Biochemist: The target is a LexA repressor DNA-binding domain-containing protein from Bacillus infantis: MDYYYDEDRKTREEQVEEKEQAVLDAIEKLTERMSYSPSVGEITSACQSIKSKSTTHAYLKRLQRKGFIDWEPHSMRTIKIIKSSSAD

The starting nanobody, numbered sequentially like the target, is: QVQLQESGGGLVQPGGSLRLSCAASGSISSILEMGWYRQTPGNQRELVATIYIGGAIDYADSLKGRFTISRENAENTVYLQMNSLKPEDTAIYYCKYFGYTRDGRRGPYWGQGTQVTVSS

Structural biologist: Every structure here, and every gain, loss or tie in binding, is computed rather than measured.

Biochemist: I53, in the binder's CDR2, rests against the target's loop residues G67 and F68. Judge the I53T variant against the starting design, our reference: does predicted binding drop?

Structural biologist: Yes, it drops. Threonine touches the same residues, but its smaller, more polar side chain probably suits this nonpolar surface less well. The binder's E33 also ends up near the target's like-charged E17.

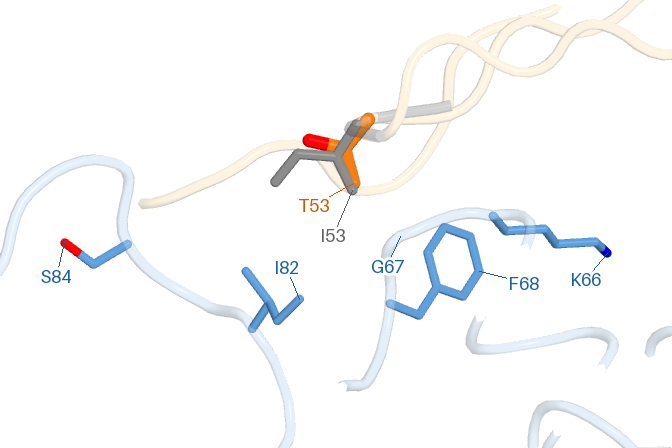
I53T near target residues G67 and F68, with the old side chain gray, the new one orange and the target's residues blue. Throughout, dashed lines are the polar contacts of just the one model drawn; the text follows the consensus of the predictions, so the two can differ.

Biochemist: D58, also in CDR2, forms a salt bridge with the target's R65. Is predicted binding enhanced by D58E?

Structural biologist: No, diminished. Glutamate keeps the charge but finds no stable partner, and the binder's G54 loses its backbone hydrogen bond to the target's K66. The extra length seems to unsettle the loop.

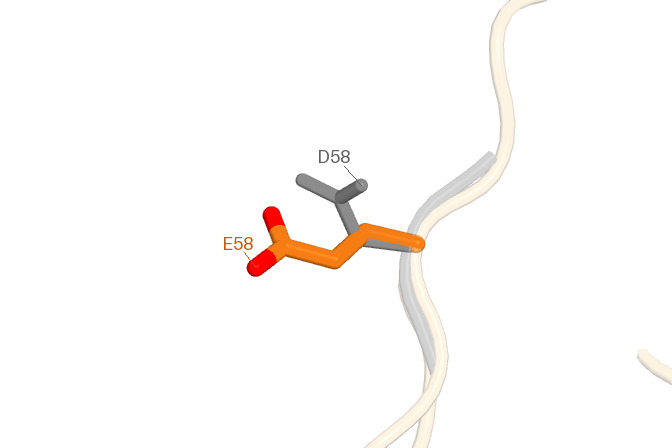
D58E, with the old binder overlaid on the new pose and no target residue close enough to draw.

Biochemist: S29, in CDR1, has no consistent contact with the target. Does S29K render the binder less effective in the predictions?

Structural biologist: No, about equally effective. Lysine only grazes the target's K83, S84 and S85, which offer it no acidic partner. The substitution is not kept.

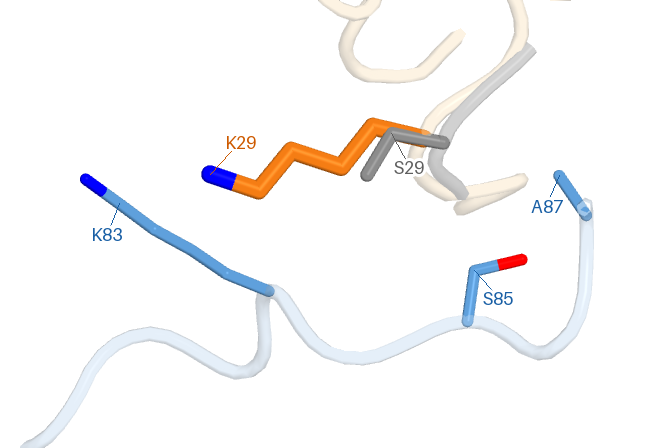
S29K near target residues K83, S85 and A87.

Biochemist: Y100, in CDR3, hydrogen-bonds to the target's E28 and lies against it and K83. Judge Y100Q: does modelled binding drop?

Structural biologist: No, it holds steady. Glutamine merely brushes E28, and the binder's E33 again nears the target's E17, so the tyrosine's contacts appear dispensable. The reference stays as it is.

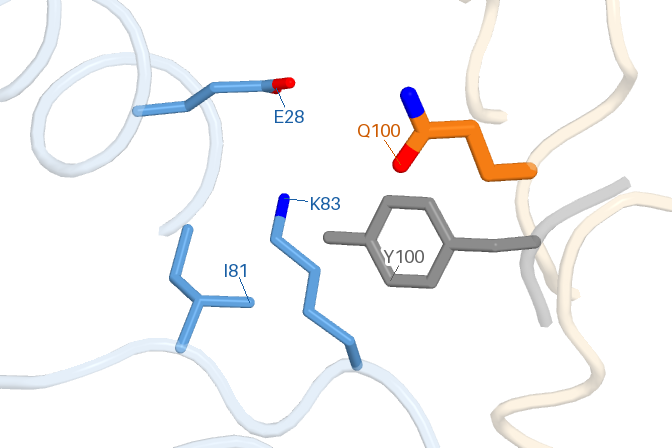
Y100Q near target residues E28, I81 and K83.

Biochemist: Back to D58 and its salt bridge with the target's R65. Is binding expected to be enhanced by D58W?

Structural biologist: No, greatly diminished, and the variant cannot be placed reliably on the target. Tryptophan removes the charge and adds bulk. Together with D58E, this suggests the site favors a short acidic side chain.

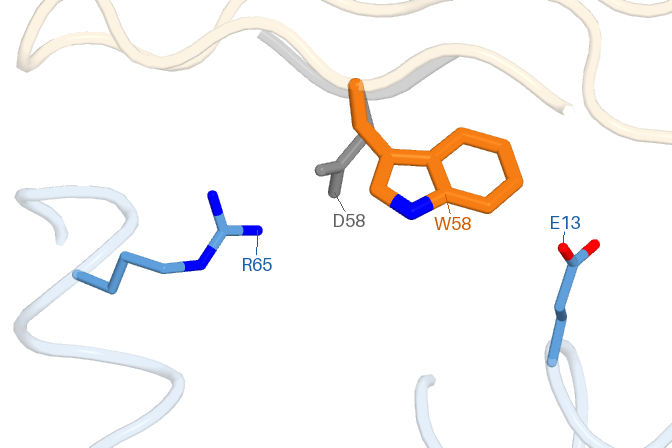
D58W overlaid on the reference pose, near target residues E13 and R65.

Biochemist: Y100 meets the target's E28 and K83. Does Y100F, which removes only its hydroxyl, make for a less effective binder in the models?

Structural biologist: Yes, less effective. The ring leaves E28 and settles against the target's I81 and K83. Glutamine also lacks the hydrogen bond and shares the approach of binder E33 to target E17, so neither explains the drop. Perhaps a polar group is preferred beside E28.

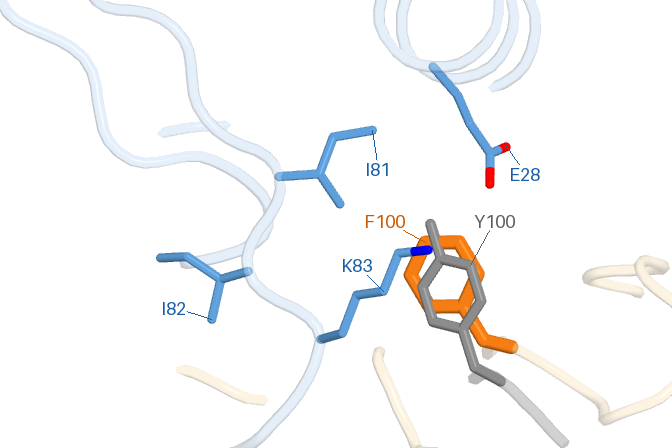
Y100F near target residues E28, I81 and K83.

Biochemist: S30, in CDR1, touches the target's K83 and S84. Judge S30I: does predicted binding fall?

Structural biologist: No, it stays about level. Isoleucine spreads across the target's I82 through S85, while the binder's I53 loses touch with the target's F68. Extra contact with this mostly polar tail apparently earns little, and we keep serine.

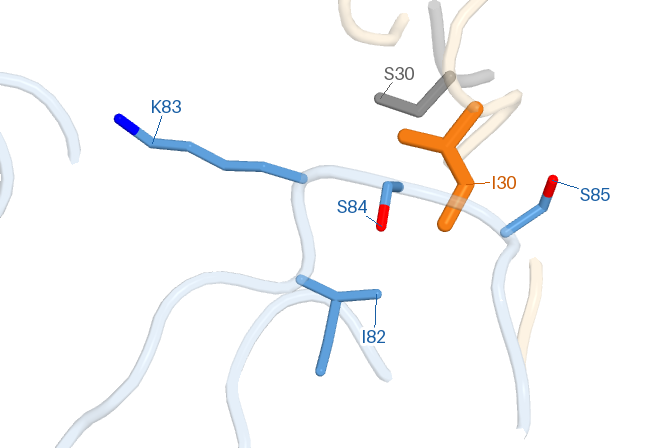
S30I near target residues I82, K83, S84 and S85.

Biochemist: Y52, in CDR2, sits against the target's K66 and F68. Is computed binding enhanced by Y52W?

Structural biologist: No, sharply diminished. No trustworthy complex emerges, so there are no new contacts to read. The larger ring may not fit the space that tyrosine occupies.

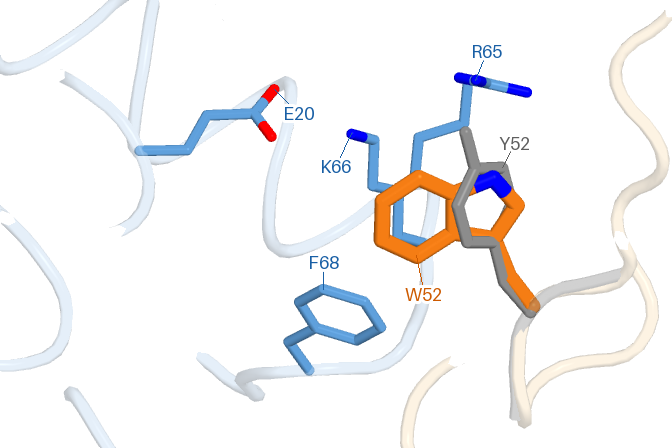
Y52W overlaid on the reference pose, near target residues E20, R65, K66 and F68.

Biochemist: G54, in CDR2, makes a backbone-to-backbone hydrogen bond with the target's K66. Does G54S leave the binder less effective in the predictions?

Structural biologist: No, more effective. Serine keeps that bond, nestles against K66 and adds hydrogen bonding to the target's backbone at R65 and K66. Its small hydroxyl probably suits the exposed backbone where this helix ends, outweighing the lost contact between binder I53 and target F68. G54S becomes the reference.

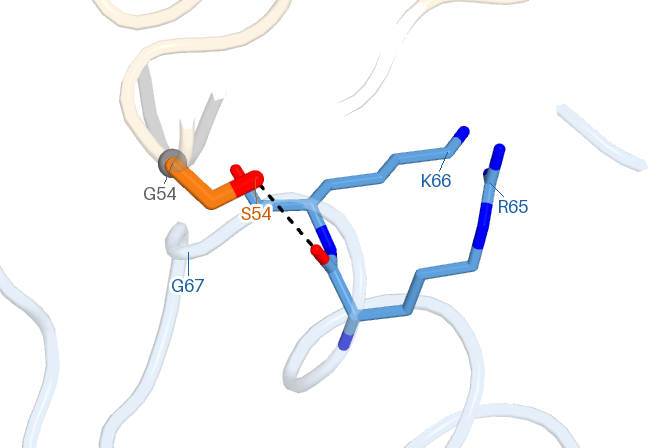
G54S near target residues R65, K66 and G67.

Biochemist: With S54 in place, the binder's Y52 still lies against the target's K66 and F68. Judge Y52W on this background: does predicted binding drop?

Structural biologist: Yes, steeply, and again the binder's placement is uncertain. The nearby serine does not rescue it, which fits a mismatch of tryptophan itself.

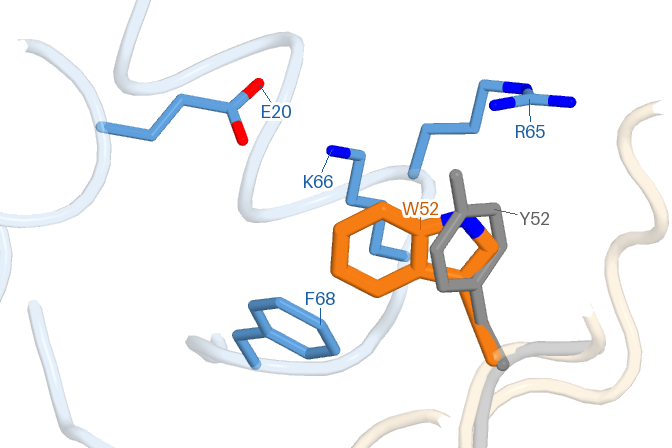
Y52W overlaid on the G54S reference pose, near target residues E20, R65, K66 and F68.

Biochemist: The binder's S54 touches the target's K66 and hydrogen-bonds to the backbone there and at R65. Is modelled binding enhanced by S54D?

Structural biologist: No, heavily diminished, with no dependable binding arrangement. An acid might look attractive beside arginine and lysine, but serine bonds to their backbone. Aspartate cannot donate a side-chain hydrogen bond, and backbone carbonyls would likely repel it.

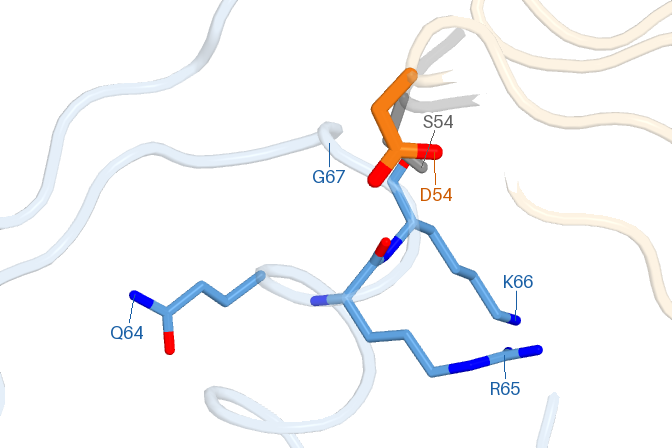
S54D overlaid on the reference pose, near target residues Q64, R65, K66 and G67.

Biochemist: Threonine would keep the hydroxyl that S54 presents to the target's R65 and K66 backbone. Is S54T predicted to render the binder less effective?

Structural biologist: Yes, less effective. Threonine still bonds to the R65 backbone and touches K66, but the hydrogen bonding to K66 disappears. Its extra methyl probably crowds a spot where glycine and serine fit.

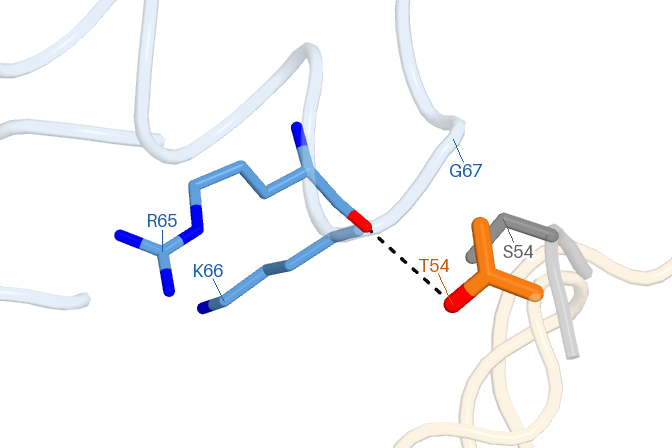
S54T near target residues R65, K66 and G67.

Biochemist: In the current reference, the binder's S30 rests on the target's S84 and S85. Judge S30P: does computed binding drop?

Structural biologist: No, it holds about steady. Proline retains only the contact with S84, while the binder's L32 reaches the target's I82. As with isoleucine, the position looks tolerant, and the reference is unchanged.

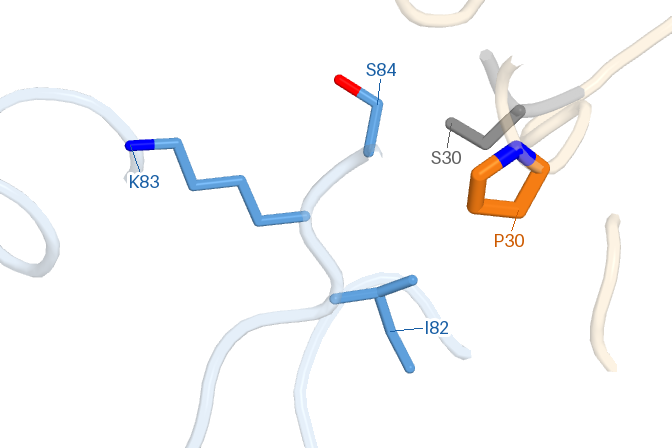
S30P, with the old binder overlaid on the new pose, near target residues I82, K83 and S84.

Biochemist: Consider the binder's Y52 again, against the target's K66 and F68. Is predicted binding enhanced by Y52I?

Structural biologist: No, severely diminished, and no convincing complex forms. Both a smaller branched side chain and a larger ring fare badly, so tyrosine's particular size and flat shape probably matter.

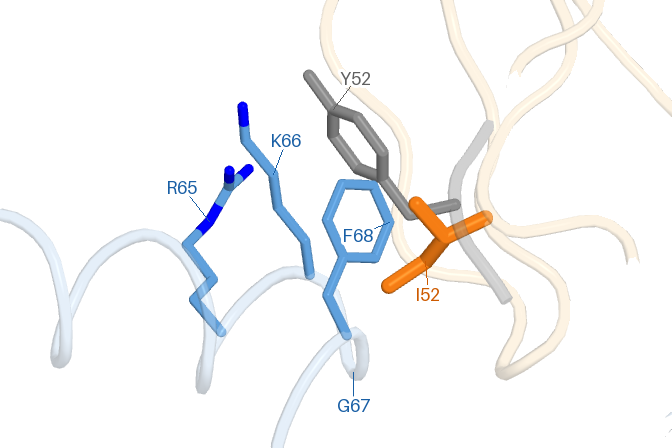
Y52I overlaid on the reference pose, near target residues R65, K66, G67 and F68.

Biochemist: P108, in CDR3, makes no lasting contact with the target. Does P108K render the binder less effective in the models?

Structural biologist: No, more effective. Lysine forms a salt bridge with the target's E17, which already pairs with the binder's K96. Added positive charge beside this acidic helix likely explains the gain, even though binder F98 loses contact with target L24. The reference now carries G54S+P108K.

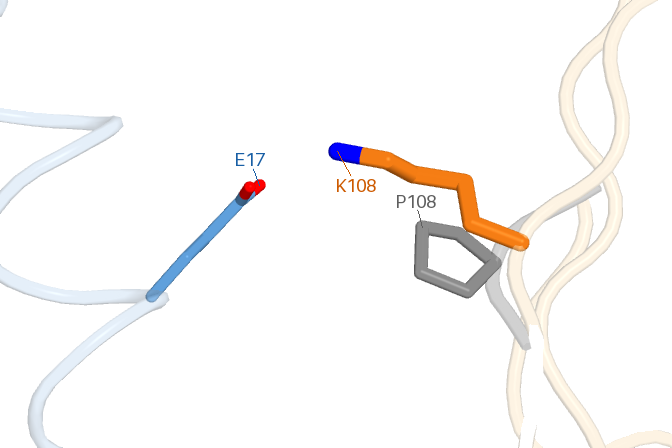
P108K near target residue E17.

Biochemist: R106, in CDR3, forms salt bridges with the target's D25 and E28, hydrogen-bonds to Q21 and lies along L24. Judge R106V: does predicted binding drop?

Structural biologist: Yes, by a wide margin. Valine contacts only Q21, including a hydrogen bond from its own backbone, and the binder's A56 and I57 let go of the target's R65. A short, neutral side chain cannot pair with the acids, which is probably the main cost.

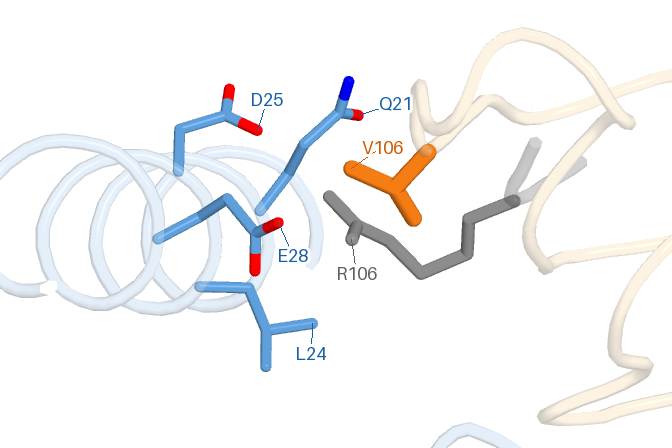
R106V near target residues Q21, L24, D25 and E28.

Biochemist: Which design comes out best overall?

Structural biologist: G54S+P108K, which is predicted to bind far better than the start, with moderate confidence in its modelled interface. Its sequence is: QVQLQESGGGLVQPGGSLRLSCAASGSISSILEMGWYRQTPGNQRELVATIYISGAIDYADSLKGRFTISRENAENTVYLQMNSLKPEDTAIYYCKYFGYTRDGRRGKYWGQGTQVTVSS

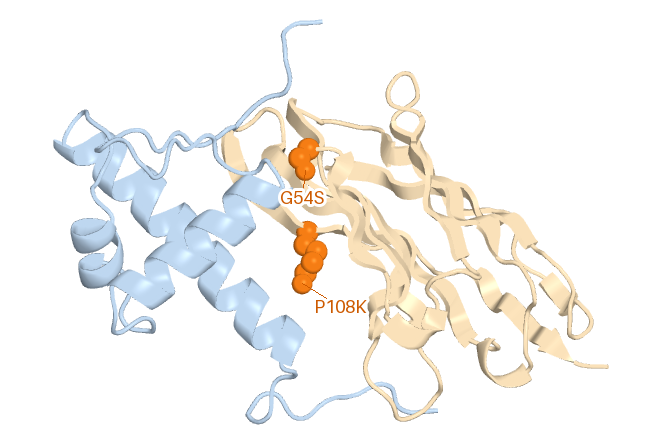
The final complex, with the target pale blue, the binder pale orange and the side chains changed by G54S+P108K as orange spheres.

Biochemist: So what does this target want from a binder?

Structural biologist: The predictions favor positive charge along the target's acidic helix, with the binder's R106 reaching D25 and E28, and its K96 and K108 pairing with E17. Around the target's R65 to F68, they favor a precise fit from CDR2: tyrosine at 52, isoleucine over threonine at 53, serine at 54 to bond with the backbone, and aspartate at 58 for R65. The binder's L32 and F98 also cover the target's F68, though neither is varied here.

Binder positions 29 and 30 tolerate the substitutions tried without gaining, and position 100 accepts glutamine better than phenylalanine. The predictions argue against resizing Y52, putting an acid or a branched side chain at 54, enlarging D58, or trading R106 for a short nonpolar residue.